Scientist: The target is the Peptidase C51 domain from the large catalytic subunit of PlyC, an endolysin of Streptococcus phage C1.

Its sequence is: SGSDRVAANLANAQAQVGKYIGDGQCYAWVGWWSARVCGYSISYSTGDPMLPLIGDGMNAHSIHLGWDWSIANTGIVNYPVGTVGRKEDLRVGAIWCATAFSGAPFYTGQYGHTGIIESWSDTTVTVLEQNILGSPVIRSTYDLNTFLSTLTGLITFK

The starting minibinder, 67 residues long, is: MEVEFTPLARKILREAREEFGPDIRLEAGEVVIDSDSGRPYLRVTLIFADGRRQPALLPVRLRPRRR

Backbone model:
């Protein structure tokens, strides 16, 4: 199952903390991760086979819509403007997409931001992400409500 | 209480206007306090010239309203 594949790869993902993956962009990290879990990347810089592009592949805030995830046995959650992300949708290893031009929980430019879920509580979420102000893969913990308020989508592995 | 955009919020808005043109409107929503940092943000919807709408949290300062 997707959750088994996530569990099988989580320790490897955690071991990347402190390292630069691919071209150092946030979605290179996510591409690396998706390739381990489902066999396909969304970043040309990881050296893995690619999902088919079906939209704007540069927008981290919309990778759940810009790539053809249907070949990878995934669940897609889209959060339209006027809605907020839900804690109930979070899964370990899920890929999250966050809006552009925002100042919290992290600063985002025109492309938004993306990473993976590691864990959460009633008040916090812990993620693994790359390119926070140029960073390698880092573990970050954010206020849950702030994080959920900026989500544009989630991709889960089934 | 009055809400004032910080320099970072103004930078974010400048960047958005540089990329997508100067005719970006904001619909103000509620103030959200990030409990991790203690910092206040104004939840807004950015409305671009072509009608696209996008959420954002813009950092603000809270100031007492002058009488």
């Amino acid at each position: 199952s997707g959750s088994d594949r996530v569990a099988a790869n989580l320790a490897n993902a955690q071991a990347q903390v402190g390292k630069y993956i691919g071209d150092g962009q946030c979605y290179a990290w996510v591409g690396w991760w998706s390739a381990r879990v489902c066999g396909y990347s969304i970043s040309y810089s990881t050296g893995d086979p690619m999902l088919p592009l079906i939209g704007d592949g540069m927008n981290a805030h919309s990778i759940h819509l810009g790539w053809d995830w249907s070949i990878a046995n995934t669940g897609i959650v889209n959060y339209p403007v006027g809605t907020v992300g839900r804690k109930e949708d979070l899964r370990v290893g899920a890929i999250w997409c966050a809006t552009a031009f925002s100042g919290a929980p992290f600063y985002t430019g025109q492309y938004g931001h993306t990473g993976i879920i590691e864990s959460w509580s009633d008040t916090t979420v812990t993620v693994l992400e790359q390119n926070i102000l140029g960073s390698p893969v880092i573990r970050s913990t954010y206020d849950l409500n702030t994080f959920l308020s900026t989500l544009t989508g989630l991709i889960t592995f089934k | 209480m009055e809400v004032e955009f910080t320099p970072l919020a103004r930078k974010i808005l400048r960047e958005a206007r540089e990329e997508f043109g100067p005719d970006i409107r904001l619909e103000a929503g509620e103030v959200v306090i990030d409990s991790d940092s203690g910092r206040p943000y104004l939840r807004v919807t950015l409305i671009f010239a072509d009608g696209r709408r996008q959420p954002a949290l813009l950092p603000v300062r809270l100031r007492p309203r002058r009488r």

Where does it sit?

Colleague: Its first helix and fourth strand meet a target loop running through F101 and Y107, while its second strand and the following loop lie near target D143 and T146. All structures and binding effects here are predictions from computer-built interfaces, not measurements.

Scientist: Is binding preserved, improved, or reduced following E15Y, V32T, Y41I and L57S?

Colleague: Greatly reduced, the prediction says. In the starting binder, E15 hydrogen-bonds to target Y107, V32 grazes target T146, and Y41 and L57 rest against target A104. This candidate has no reliable placement. Lost nonpolar packing may contribute, but no single substitution can be blamed.

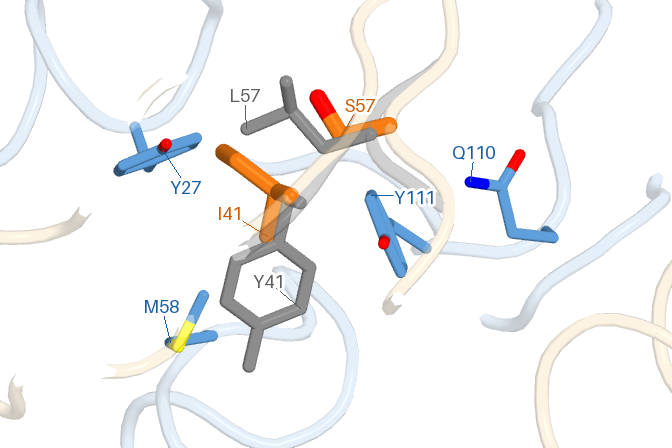
L57S and Y41I near target Y27, M58, Q110 and Y111, with the old binder overlaid on the new pose, old side chains gray, new ones orange and target residues blue. Throughout, dashed lines are the polar contacts of just the one model drawn; some don't hold up in repeat predictions, and the text doesn't count them.

Scientist: If a candidate with A16I, S35A, Y41F and Q54A were made, would it lose grip?

Colleague: Yes, its predicted grip would loosen sharply. Binder A16 normally touches target F101, while binder S35 and Q54 hydrogen-bond to target D143 and A100 respectively. Alanine side chains cannot make such bonds, but the new pose is too uncertain to reveal the cause.

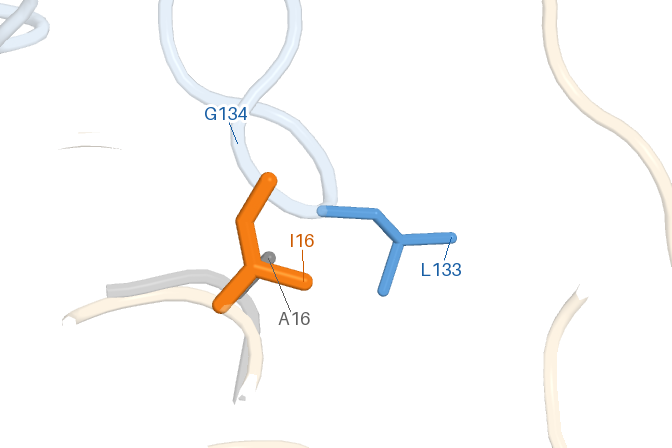
A16I near target L133 and G134, with the old binder overlaid.

Scientist: Would E15R, S35E, D36N and R43Q hurt the binder's grip?

Colleague: Yes, they would weaken modelled binding considerably. Each alters charge: binder position 15 faces target Y107, 35 and 36 face target D143, and 43 faces target S149. Glutamate beside that aspartate could be repelled, though no dependable pose emerges.

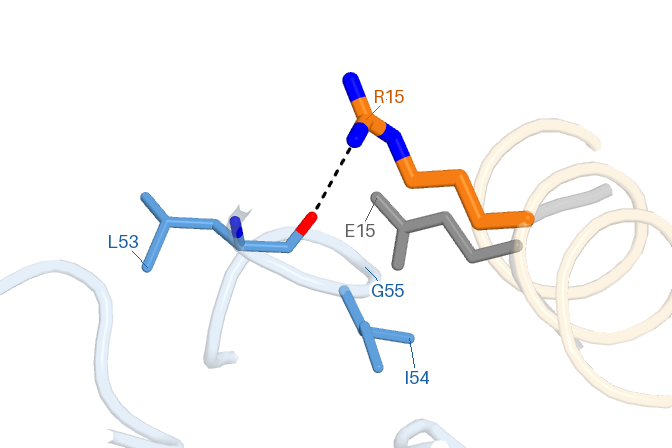
E15R near target L53, I54 and G55, with the old binder overlaid.

Scientist: Does Y41F alone leave affinity intact?

Colleague: No, predicted affinity drops. Y41, on the binder's third strand, lies against target A104. Phenylalanine removes only the hydroxyl, yet the placement becomes uncertain. The contacts don't explain why.

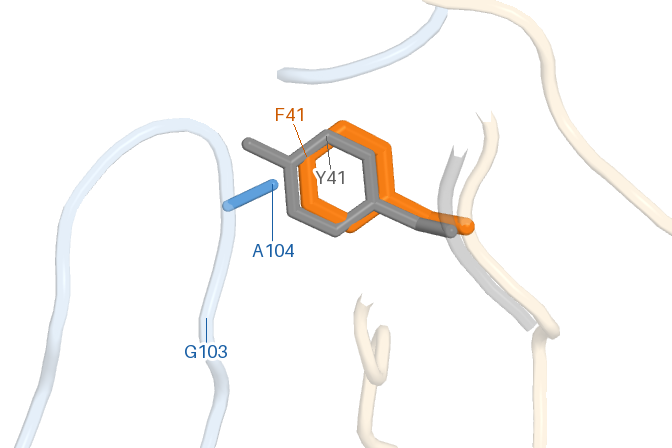
Y41F beside target G103 and A104.

Scientist: Do A16V, F20Y, I24V and D36L hurt binding?

Colleague: No, they are predicted to help, and this becomes the current lead. Binder D36 only skims target D143, whereas leucine nestles against target Y142 and D143, plausibly replacing repulsion with packing. Binder V16 and Y20 still meet target F101, and position 24 makes no steady contact. The credit belongs to the set.

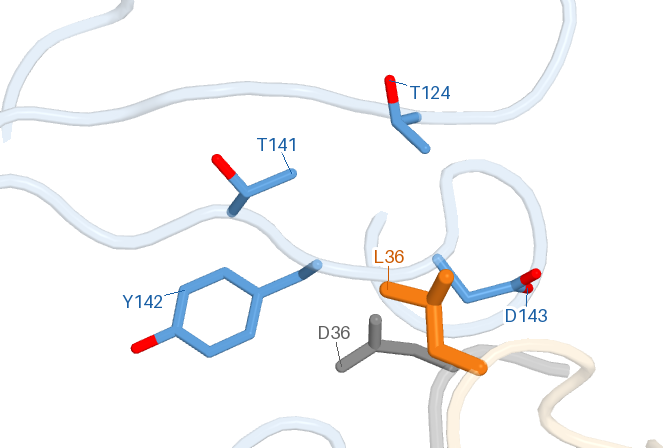
D36L beside target T124, T141, Y142 and D143.

Scientist: Tell me plainly whether D34S, Q54Y, P55L and A56Y help or harm.

Colleague: They harm computed binding severely. Binder D34 hydrogen-bonds to target T146, and the other three line the fourth strand against target T99, A100 and S102. Bulkier residues might crowd that stretch, but the candidate's position is unresolved.

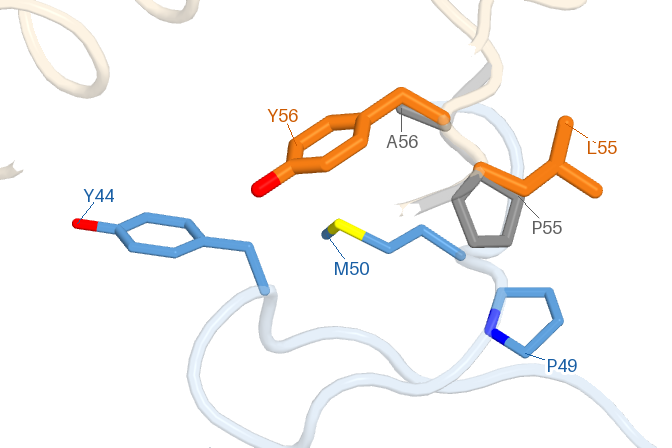
P55L and A56Y near target Y44, P49 and M50, with the old binder overlaid.

Scientist: Is binding preserved, improved, or reduced following K11W, I12V and A56S?

Colleague: Roughly preserved in the prediction, so the current lead stays. Binder position 11 trades a hydrogen bond with target Y107 for packing, V12 keeps isoleucine's partners, and S56 adds a hydrogen bond to target F101's backbone. Binder E15 loses its bond to target Y107, so gains and losses may cancel.

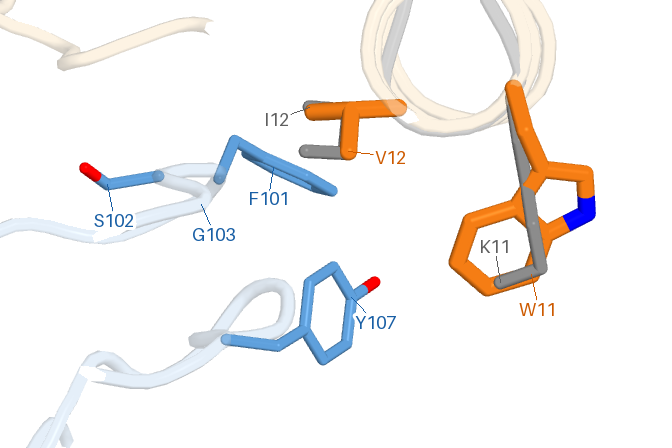
I12V and K11W beside target F101, S102, G103 and Y107.

Scientist: Would a candidate with E19D, S35T, Q54S and L57F lose grip?

Colleague: Yes, its expected grip would loosen greatly. In the current lead, binder E19, S35 and Q54 meet target F101, D143 and A100, while L57 tucks among target A104, T146, S149 and T150. A phenyl ring may not fit there, although no trustworthy pose confirms it.

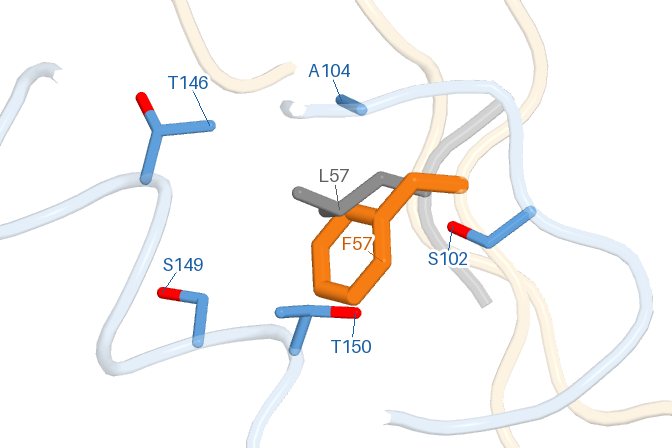
L57F beside target S102, A104, T146, S149 and T150.

Scientist: Would S35A alone hurt the grip?

Colleague: No, it would improve the predicted grip, and it joins the current lead. This binder loop residue loses its side-chain hydrogen bond to target D143 but keeps the one from its backbone. Perhaps the hydroxyl's bond doesn't repay the cost of shedding water.

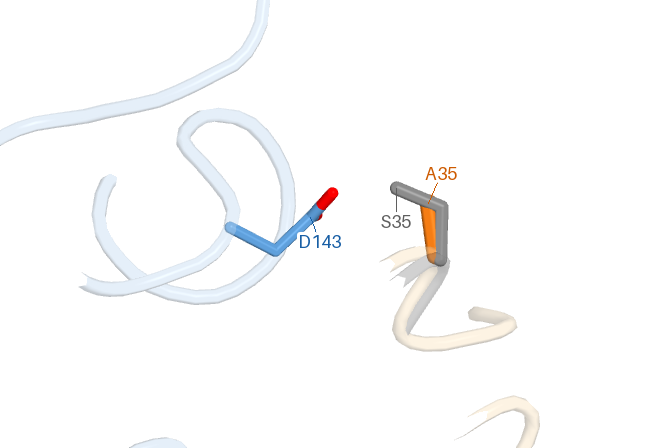
S35A beside target D143.

Scientist: Does L36R leave affinity intact?

Colleague: No, computed affinity drops. Arginine retains contact with target Y142 and D143 and adds a hydrogen bond to target T141's backbone, while binder E19 leaves target Q110. This patch may suit leucine better than a flexible, charged side chain, despite the added bond.

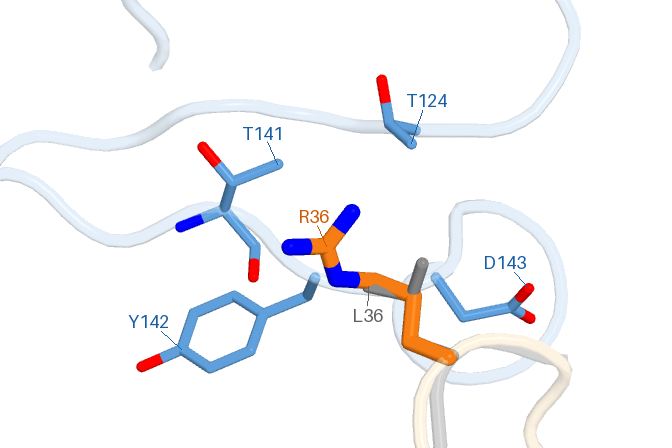
L36R beside target T124, T141, Y142 and D143.

Scientist: Do I12Y, L36I and L46I hurt binding?

Colleague: Yes, predicted binding suffers badly, and the binder shifts to another pose. Its position 12 leaves target F101 and Y107 for the target's A35 and M50, position 36 moves to target G66, W67 and D68, and position 46 loses a faint touch on target F101. Tyrosine may be too large for the original fit.

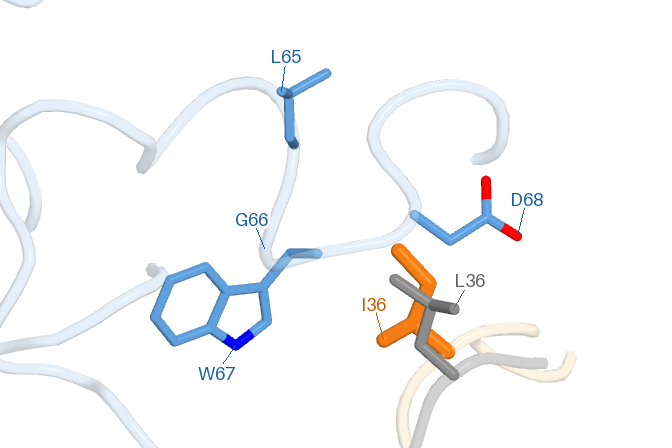
L36I near target L65, G66, W67 and D68, with the old binder overlaid.

Scientist: Tell me plainly whether D34K, Y41F and L57Y help or harm.

Colleague: They do great harm to modelled binding. Lysine removes a negative charge near target D143, but replaces the residue bonding to target T146. The other substitutions both face target A104, where tyrosine at 57 could be too bulky. Without a credible pose, that remains conjecture.

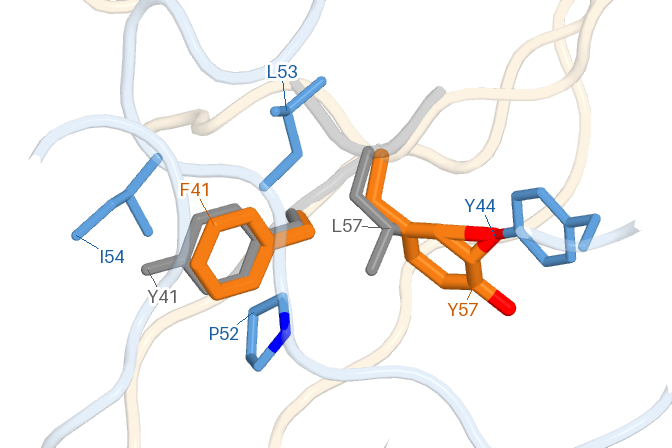
L57Y and Y41F near target Y44, P52, L53 and I54, with the old binder overlaid.

Scientist: Is binding preserved, improved, or reduced following A9S, S37T and Q54S?

Colleague: Improved, by prediction, and all three enter the current lead. Binder position 54 switches its hydrogen bond from target A100's backbone to target T99, while positions 9 and 37 make no lasting contact. Binder D34, L36 and P55 gain packing against target D143, T124 and V81 respectively. The fit may be closer, though binder T45 leaves target V81.

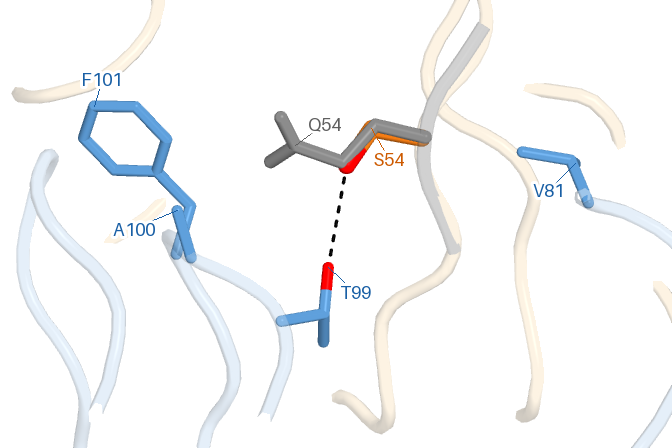
Q54S beside target V81, T99, A100 and F101.

Scientist: Would a candidate with K11E, E30F and Y41F lose grip?

Colleague: Yes, its modelled grip would loosen. Binder position 11 loses its hydrogen bond to target Y107, F30 merely brushes target V84 and S149, and F41 rests on target G103 and A104. The packing just gained by binder D34, L36 and P55 also disappears, possibly outweighing new contacts elsewhere.

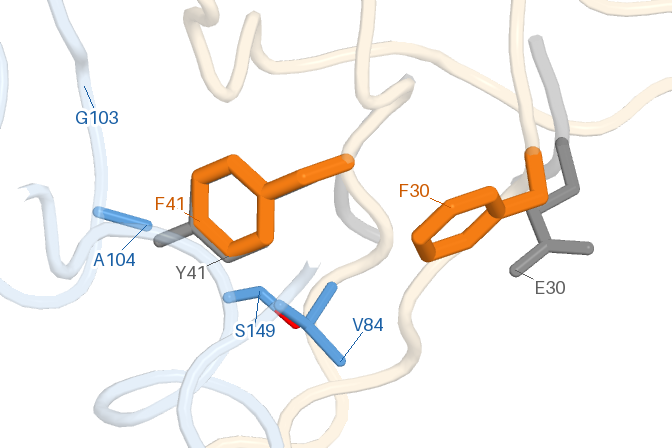
Y41F and E30F beside target V84, G103, A104 and S149.

Scientist: Would L8E, R14E, P55A and A56I hurt the grip?

Colleague: Yes, they would weaken predicted binding. Binder position 8 stops covering target Y107, and position 55 loses its backbone bond to target T99 and most of its packing. Binder I56 reaches target F101, apparently without compensating, and position 14 has no steady partner either way.

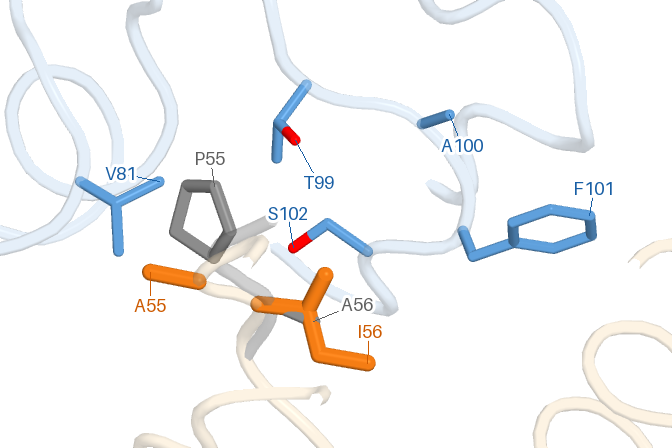
A56I and P55A beside target V81, T99, A100, F101 and S102.

Scientist: Do A35T, L36T and L57F leave affinity intact?

Colleague: No, expected affinity falls steeply. The threonines put branched, polar side chains in the binder loop beside target D143, and phenylalanine replaces the leucine against target A104, S149 and T150. Both patches may be disturbed, but no convincing placement shows how.

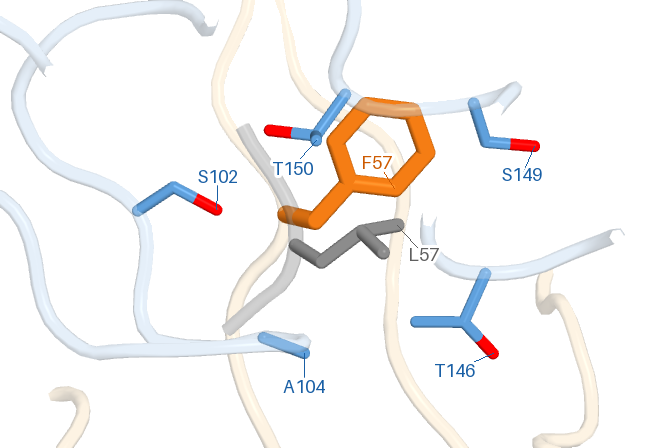
L57F beside target S102, A104, T146, S149 and T150.

Scientist: Does Y41F alone hurt the current lead's binding?

Colleague: No, predicted binding is essentially unchanged, and tyrosine stays. Phenylalanine keeps contact with target A104 and also meets target T146, while binder L36 leaves target T124. The same substitution sets back the starting design, so its effect seems to depend on the surrounding sequence.

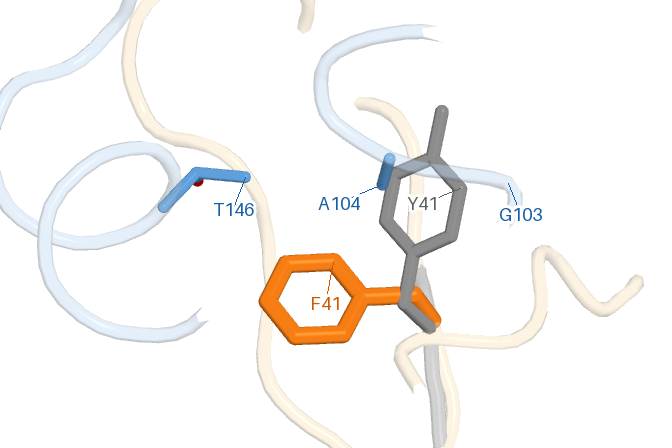
Y41F beside target G103, A104 and T146.

Scientist: Tell me plainly whether E15W helps or harms.

Colleague: It harms predicted binding greatly. Tryptophan lies against target F101, G109 and Q110, but the hydrogen bonds from binder E15 and K11 to target Y107 vanish. The large ring probably unsettles the helix's fit more than its packing repays.

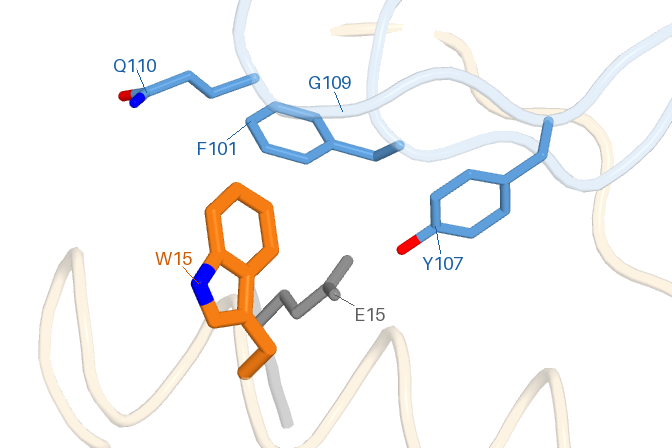
E15W beside target F101, Y107, G109 and Q110.

Scientist: Which design comes out best overall?

Colleague: The one carrying A9S, A16V, F20Y, I24V, S35A, D36L, S37T and Q54S. Its predicted binding is far better than the starting design's, with moderate confidence in the interface.

Its sequence is: MEVEFTPLSRKILREVREEYGPDVRLEAGEVVIDALTGRPYLRVTLIFADGRRSPALLPVRLRPRRR

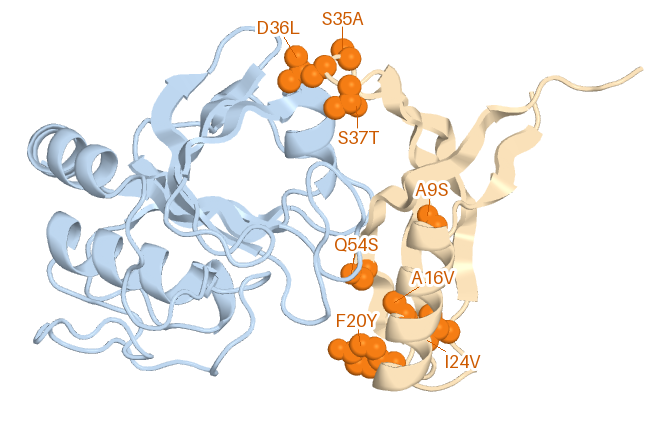
The final complex, with the target pale blue, the binder pale orange and changed side chains as orange spheres.

Scientist: What does this target want from a binder?

Colleague: The predictions favor a helix covering target F101 and Y107, with aliphatic residues at binder positions 8, 12 and 16, an aromatic at 20, and hydrogen bonds from K11 and E15. Beside target Y142 and D143, they favor alanine at binder 35 and leucine at 36, with binder D34 bonding to target T146. Binder position 41 keeps an aromatic ring against target A104. Along the binder's fourth strand, they favor compact S54, P55 and A56, followed by L57, whose backbone bonds to target S102 and G103.

They disfavor tryptophan at binder position 15 and arginine at 36, each seen in isolation. Every candidate replacing binder L57 also fares far worse, though always alongside other substitutions, so keeping that leucine is a prudent inference.